The target is the ribbon-helix-helix protein CopG domain-containing protein.

Target sequence (possibly a single domain): MDATIETISKTLGIKKSELIENGMQAYLKNEKRRLNSEIIDIFSKYDVDSLEEFDEKINKRKLGETETFDDFTRLDHLLDRRDKIDSLLREI

Starting nanobody, numbered sequentially along the chain: EVQLVESGGGLVQPGRSLTLSCAASGFTISNSPMGWYRQAPGKQRELVAAIGKYLTASADSVKGRFTISRDNAKNSIYLQMNSLRPEDTALYYCAAVDRDTYQKYWGQGTQVTVSS

Predicted starting complex, target first:
Amino acid sequence: MDATIETISKTLGIKKSELIENGMQAYLKNEKRRLNSEIIDIFSKYDVDSLEEFDEKINKRKLGETETFDDFTRLDHLLDRRDKIDSLLREI
Amino acid sequence: EVQLVESGGGLVQPGRSLTLSCAASGFTISNSPMGWYRQAPGKQRELVAAIGKYLTASADSVKGRFTISRDNAKNSIYLQMNSLRPEDTALYYCAAVDRDTYQKYWGQGTQVTVSS
Repeated sequence: MDATIETISKTLGIKKSELIENGMQAYLKNEKRRLNSEIIDIFSKYDVDSLEEFDEKINKRKLGETETFDDFTRLDHLLDRRDKIDSLLREI
Repeated sequence: EVQLVESGGGLVQPGRSLTLSCAASGFTISNSPMGWYRQAPGKQRELVAAIGKYLTASADSVKGRFTISRDNAKNSIYLQMNSLRPEDTALYYCAAVDRDTYQKYWGQGTQVTVSS
């Protein structure tokens, strides 16, 4: 790992500190992009454009024993992880 | 071993209130989605209320009457059931999804019977 960072730094003329910082930002932004795509997939399933609309739609659906809870669970997890990534992006 | 133990069910008259409790052991609920389901005789199990870190939901049939809540210190969730109706008669189940393992857990259920 350290040898790879050194090689990139020397080859591209980028300070190691800049490379590390930019790399961390790029990784976190990519992860956020993936999470947003999964959130949009859930919203599309319920034909909604926002969390508020999702809450309204999920409260009106009569679903089988696990389907609505599964979607609720996944969305809650995705939002939590996105919030953590946003917090990290503000600190670096 | 993860366990969910429901309590607080019983026989009550219409218009009265009950509080259901679901105590979790074997994992910490603070970051896990949890919910209450119910199953009336001859009907499919239905989601009544759910609580997560960012979301709360309740079925339209109980909206305004039932409130789900979480007490992280007691590792428990609750269902406050007000203005009970005979249609609320059902076996009530607690459910949870472990946020780290994605395993689903179910309690055994507690019976609520609303009858005059």

All structures and binding effects described here are predicted by computer, and none has been measured in a laboratory.

## Mutant 1: R99Q

The binder's R99, in CDR3, forms a salt bridge with the target's D76. R99Q makes no real difference to how well the binder is predicted to bind. The neutral glutamine only brushes the target's D76, H77 and D80, which suggests that the salt bridge is worth little in this setting. The starting design remains the incumbent, the best design so far.

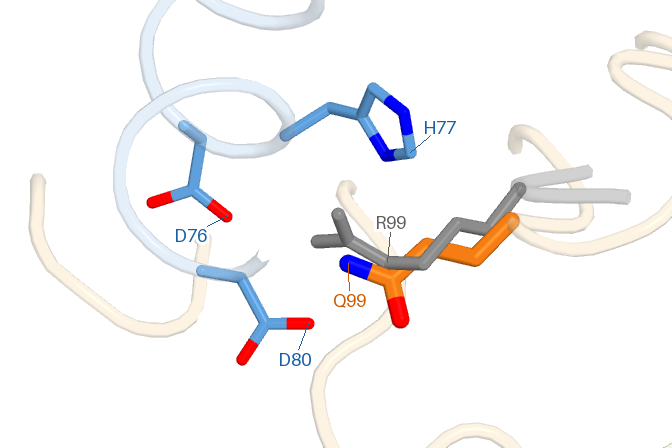
R99Q beside the target's D76, H77 and D80, with the old side chain gray, the new one orange and target residues blue. Throughout, dashed lines are the polar contacts of just the one model drawn; the discussion ignores those that don't recur across predictions.

## Mutant 2: M34G

M34G removes the side chain of a CDR1 methionine that only grazes the target's F69. With it in place, the target is predicted to be engaged better than by the incumbent. Glycine is just as marginal to F69, but the binder's P33 now rests against target D76 and its L55 against target D55, while its A57 leaves target F72. The benefit is probably indirect, through a resettling of the loops. M34G is carried forward.

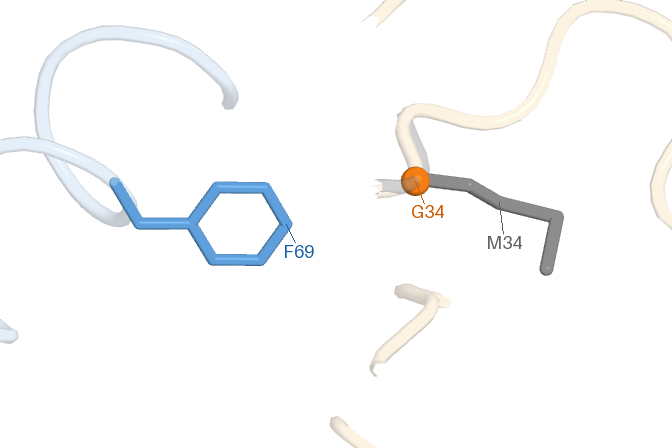
M34G, shown with the target's F69.

## Mutant 3: G52V

G52, in the binder's CDR2, lies at the edge of contact with the target's F72 and D76. Under G52V, the computed affinity moves downward. The mutant cannot be placed reliably on the target, so there are no new contacts to read. One possibility is that a branched side chain needs more room than this spot offers. Glycine stays.

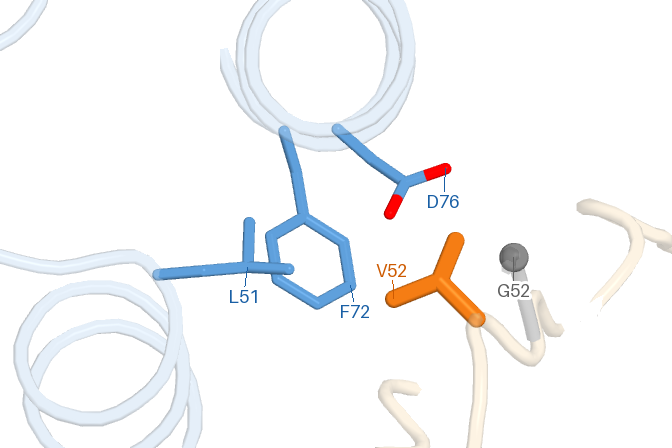
G52V with the target's L51, F72 and D76.

## Mutant 4: A95E

The binder's A95, at the base of CDR3, scarcely reaches the target's F69. What A95E does, basically, is leave predicted binding as it was. Glutamate makes the same faint contact, and elsewhere the binder's Y54 gains a hydrogen bond to the backbone of target L79. The new charge finds no partner on the target, which may be why it adds nothing. The edit is not kept.

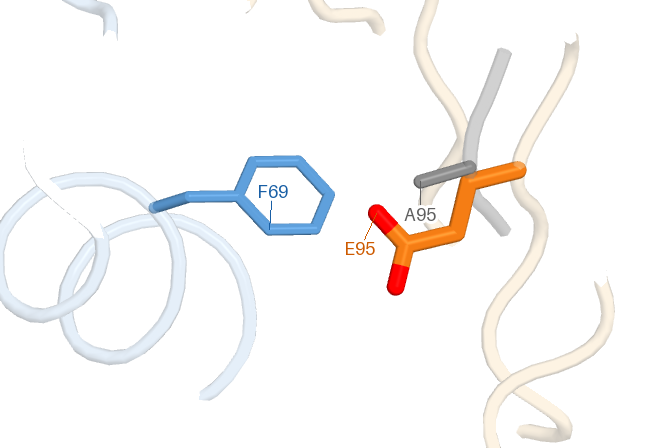
A95E near the target's F69.

## Mutant 5: G52S

G52S puts a small polar side chain on the CDR2 glycine that skims the target's F72 and D76. The edit makes the binder a poorer one in the prediction. Serine packs against both residues. The binder's Y54 gains contacts with target L51, D76 and the L79 backbone, but loses its own backbone hydrogen bond to D76. Read alongside valine, this suggests that even a small side chain displaces the loop. The incumbent stands.

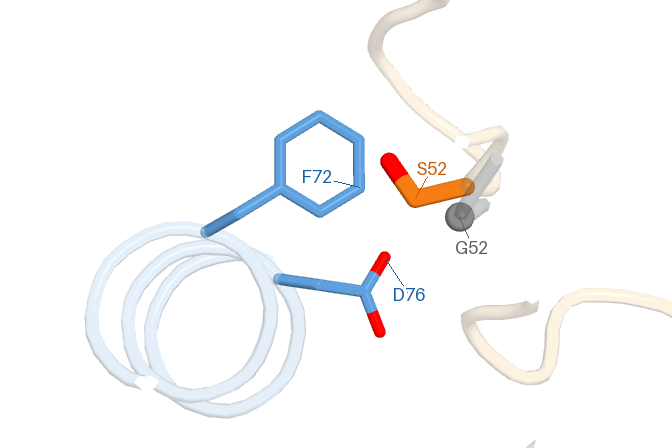
G52S with the target's F72 and D76.

## Mutant 6: S58P

In the incumbent, S58 of CDR2 makes only glancing contact with the target's N59 and L63. With S58P in place, the modelled binder engages the target about as well as before. Proline keeps the same light touch, while the binder's P33 slips off target D76. Proline restricts the backbone, and this position apparently tolerates that without profiting from it. Serine is retained.

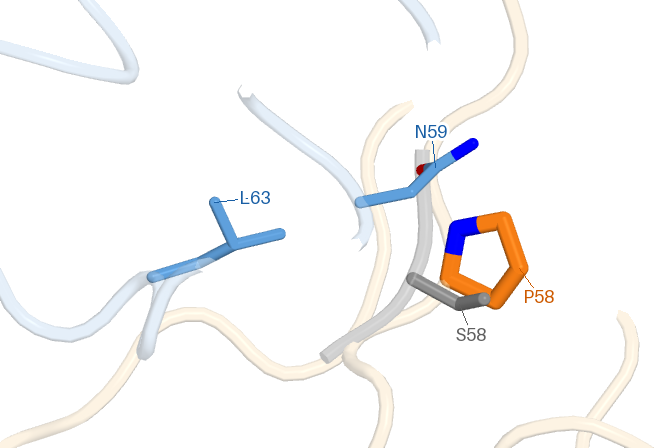
S58P beside the target's N59 and L63.

## Mutant 7: P33H

The binder's P33, in CDR1, sits against T73 and D76 on a target helix. Under P33H, the predicted affinity falls. No dependable arrangement of the complex emerges, so contacts cannot explain the result, though the larger, polar imidazole ring may fit poorly so close to the helix. The edit is dropped.

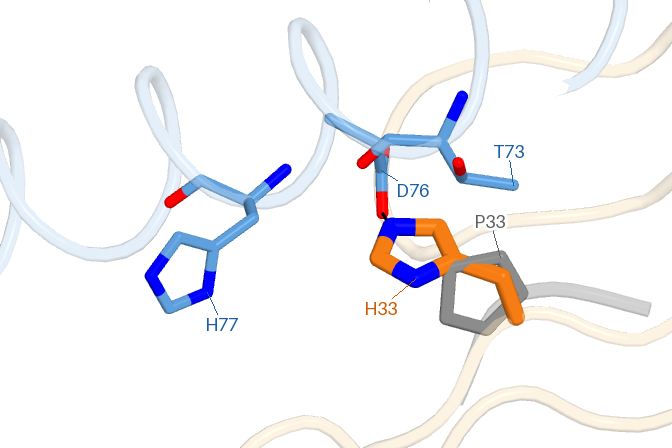
P33H with the target's T73, D76 and H77.

## Mutant 8: P33V

P33V gives the same position, touching the target's T73 and D76, a branched hydrophobic side chain. Its effect is to boost predicted binding. Valine keeps those contacts and also reaches target F69 and F72. The binder's R99 now packs against target D76 and makes a backbone hydrogen bond to H77, and its Y54 bonds to the backbone of target L79. A salt bridge from binder K104 to target D70 is lost.

A compact nonpolar group plausibly suits the two aromatic rings where histidine does not, although the shifts elsewhere may also contribute. The incumbent becomes P33V/M34G.

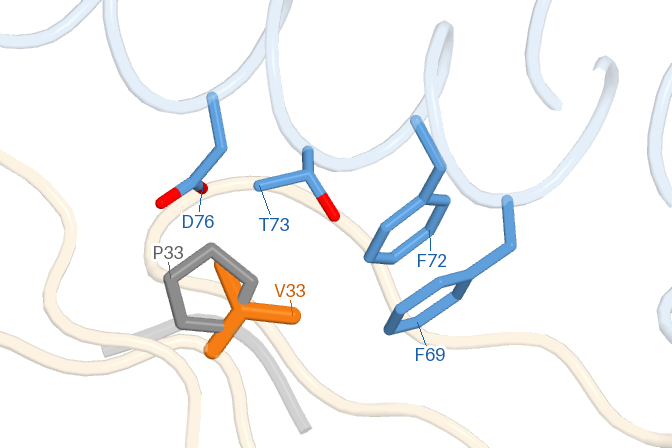
P33V among the target's F69, F72, T73 and D76.

## Mutant 9: R99D

The binder's R99 now lies along the target's D76, H77 and D80, with a salt bridge to D76 and a backbone hydrogen bond to H77. R99D is predicted to make it bind far worse. Aspartate retains only a trace of contact with H77, and the CDR2 contacts rearrange. The likely reason is twofold: the short side chain cannot cover the same surface, and it brings negative charge toward two target aspartates. Arginine stays.

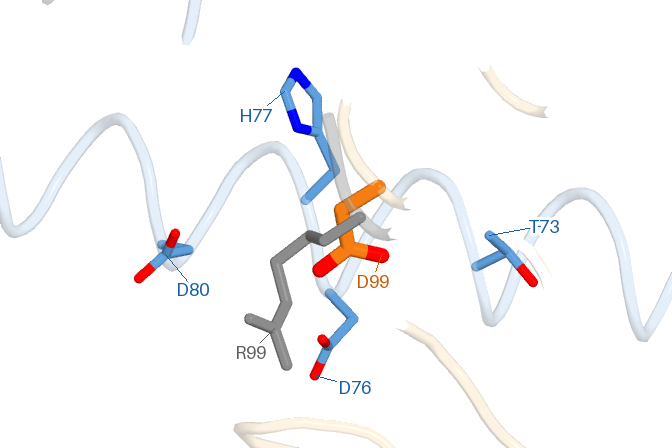
R99D with the target's T73, D76, H77 and D80.

## Mutant 10: I51L

I51, in the binder's CDR2, hardly meets the target's F72. With I51L in place, the target is expected to be engaged less well than by the incumbent. Leucine has no persistent contact with the target. Elsewhere, binder Y54 loses its bond to the target's L79 backbone and binder R99 its packing on target D76, while new packing appears at target T73, L75 and D83. These mixed changes give no clear explanation, but isoleucine's shape may help support the loop. The edit is discarded.

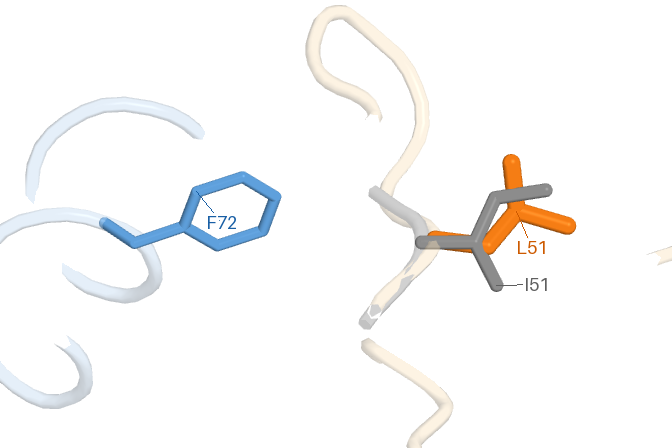
I51L, shown with the target's F72.

## Mutant 11: R99Q

R99Q is now made on P33V/M34G, where the arginine contacts the target's D76, H77 and D80. Under this edit, the computed affinity drops. Glutamine hydrogen-bonds to D76 and rests against H77, but gives up the salt bridge and the contact with D80. The same edit is neutral in the starting design, so arginine seems to matter more once it is closely seated. An edit's effect can depend on its background. The incumbent keeps R99.

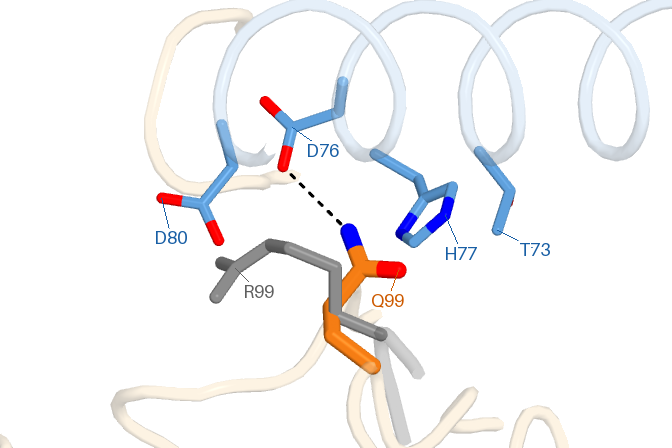
R99Q with the target's T73, D76, H77 and D80.

## Mutant 12: Y54K

The binder's Y54, in CDR2, packs against the target's D76, L79 and D80. It hydrogen-bonds to D83, to the backbones of L79 and D80, and through its own backbone to D76. What Y54K does is reduce predicted binding. Lysine keeps the bond to D76 and forms a salt bridge with D83, but loses the bonds to the target backbone, and binder K53 ends up near the like-charged target K84. The new charge pair apparently cannot replace tyrosine's ring and hydroxyl. Tyrosine stays.

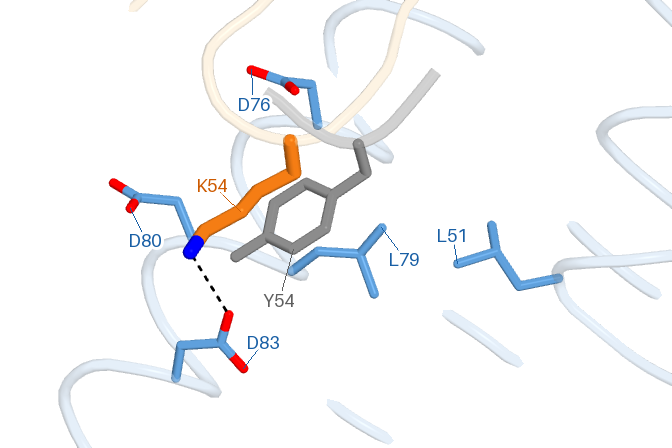
Y54K with the target's L51, D76, L79, D80 and D83.

## Mutant 13: L55V

L55 of the binder's CDR2 nestles among the target's L51, F54, D55 and F72. L55V makes the binder's modelled hold on the target weaker. Valine keeps the other contacts but no longer reaches F54, and binder Y54 loses its hydrogen bond to the target's L79 backbone. Leucine's extra length probably fills this largely hydrophobic patch better. The incumbent is unchanged.

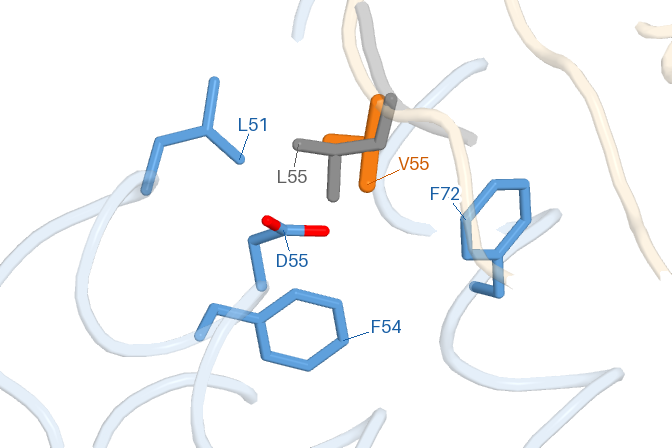
L55V among the target's L51, F54, D55 and F72.

## Mutant 14: G52Y

G52Y places an aromatic ring on the CDR2 glycine that lightly touches the target's F72 and D76. With it in place, predicted engagement is far worse than the incumbent's. The calculation yields no trustworthy placement of the binder. Since serine, valine and tyrosine all lose to glycine, the position likely needs either the clearance or the backbone freedom that glycine provides. G52 is retained.

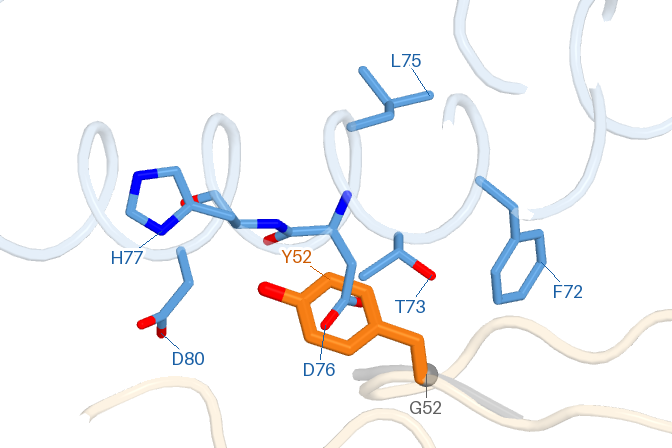
G52Y laid onto the earlier design's pose, with the target's F72, T73, L75, D76, H77 and D80.

## Mutant 15: K53H

The binder's K53, in CDR2, lies against the target's D80 in a salt bridge, and its backbone hydrogen-bonds to target D76. Under K53H, the predicted affinity falls steeply. Histidine keeps only the backbone bond, and the binder's Y54, L55 and R99 also shift their contacts. Being shorter and mostly uncharged at neutral pH, histidine is presumably a poor partner for D80. Lysine stays.

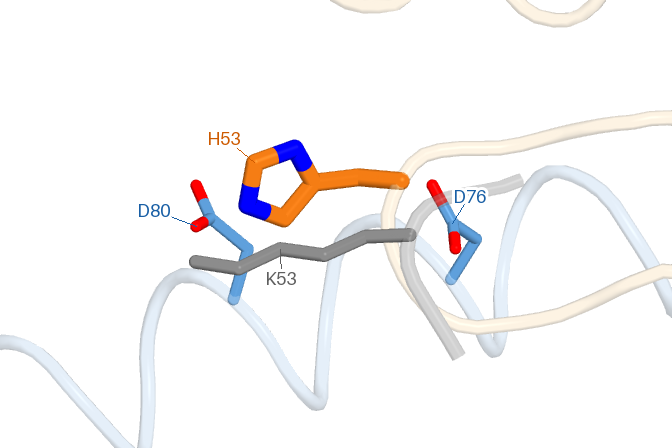
K53H beside the target's D76 and D80.

## Mutant 16: A57L

In the incumbent, A57 of CDR2 leans on L63 in a target loop. What A57L does is strengthen predicted binding. Leucine trades that contact for the target's I58, T68, F69 and F72. Binder T56 gains a backbone hydrogen bond to target N59 and binder D60 meets target K62, while binder L47 leaves target L63. The larger side chain probably buries nonpolar surface that alanine cannot reach. A57L is kept.

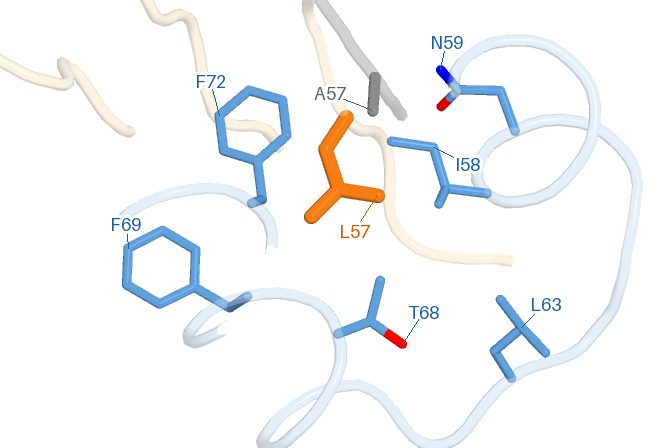
A57L with the target's I58, N59, L63, T68, F69 and F72.

## The final design and what the target favors

The best design overall is P33V/M34G/A57L. It is predicted to bind far better than the starting nanobody, with moderate confidence in the modelled interface.

Final sequence: EVQLVESGGGLVQPGRSLTLSCAASGFTISNSVGGWYRQAPGKQRELVAAIGKYLTLSADSVKGRFTISRDNAKNSIYLQMNSLRPEDTALYYCAAVDRDTYQKYWGQGTQVTVSS

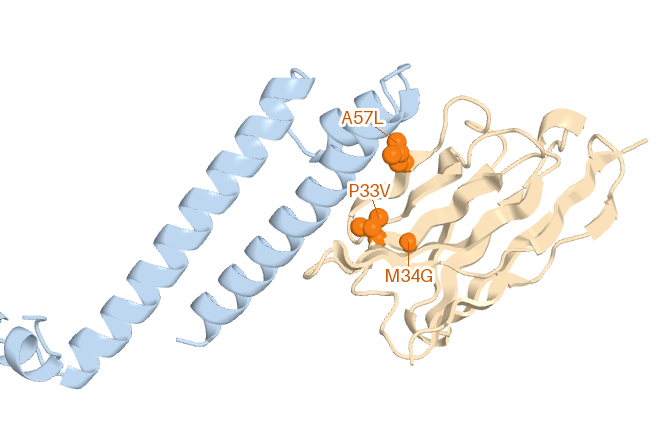
The final complex, with the target pale blue, the binder pale orange and the side chains that differ from the start as orange spheres.

The predictions favor a binder that serves two neighboring surfaces. One is the hydrophobic patch around the target's F69 and F72, extending to L51, F54 and I58. It is best met by aliphatic side chains of suitable size: a compact valine at binder position 33 and leucines at 55 and 57, with L47 and A50 also against target F69.

The other is the acidic helix face formed by the target's D76, D80 and D83. Here the predictions favor long, positively charged side chains, with binder K53 pairing with D80 and binder R99 with D76. At binder position 54 they prefer tyrosine, which both packs and hydrogen-bonds, to an additional lysine.

Behind these contacts, the favored binder has glycine at 34 and 52 and isoleucine at 51, residues that make little contact but may set how the loops sit. The predictions argue against adding a side chain at 52, placing histidine at 33, shortening 55 or taking the positive charge from 53 or 99, and strongly against an acidic residue at 99.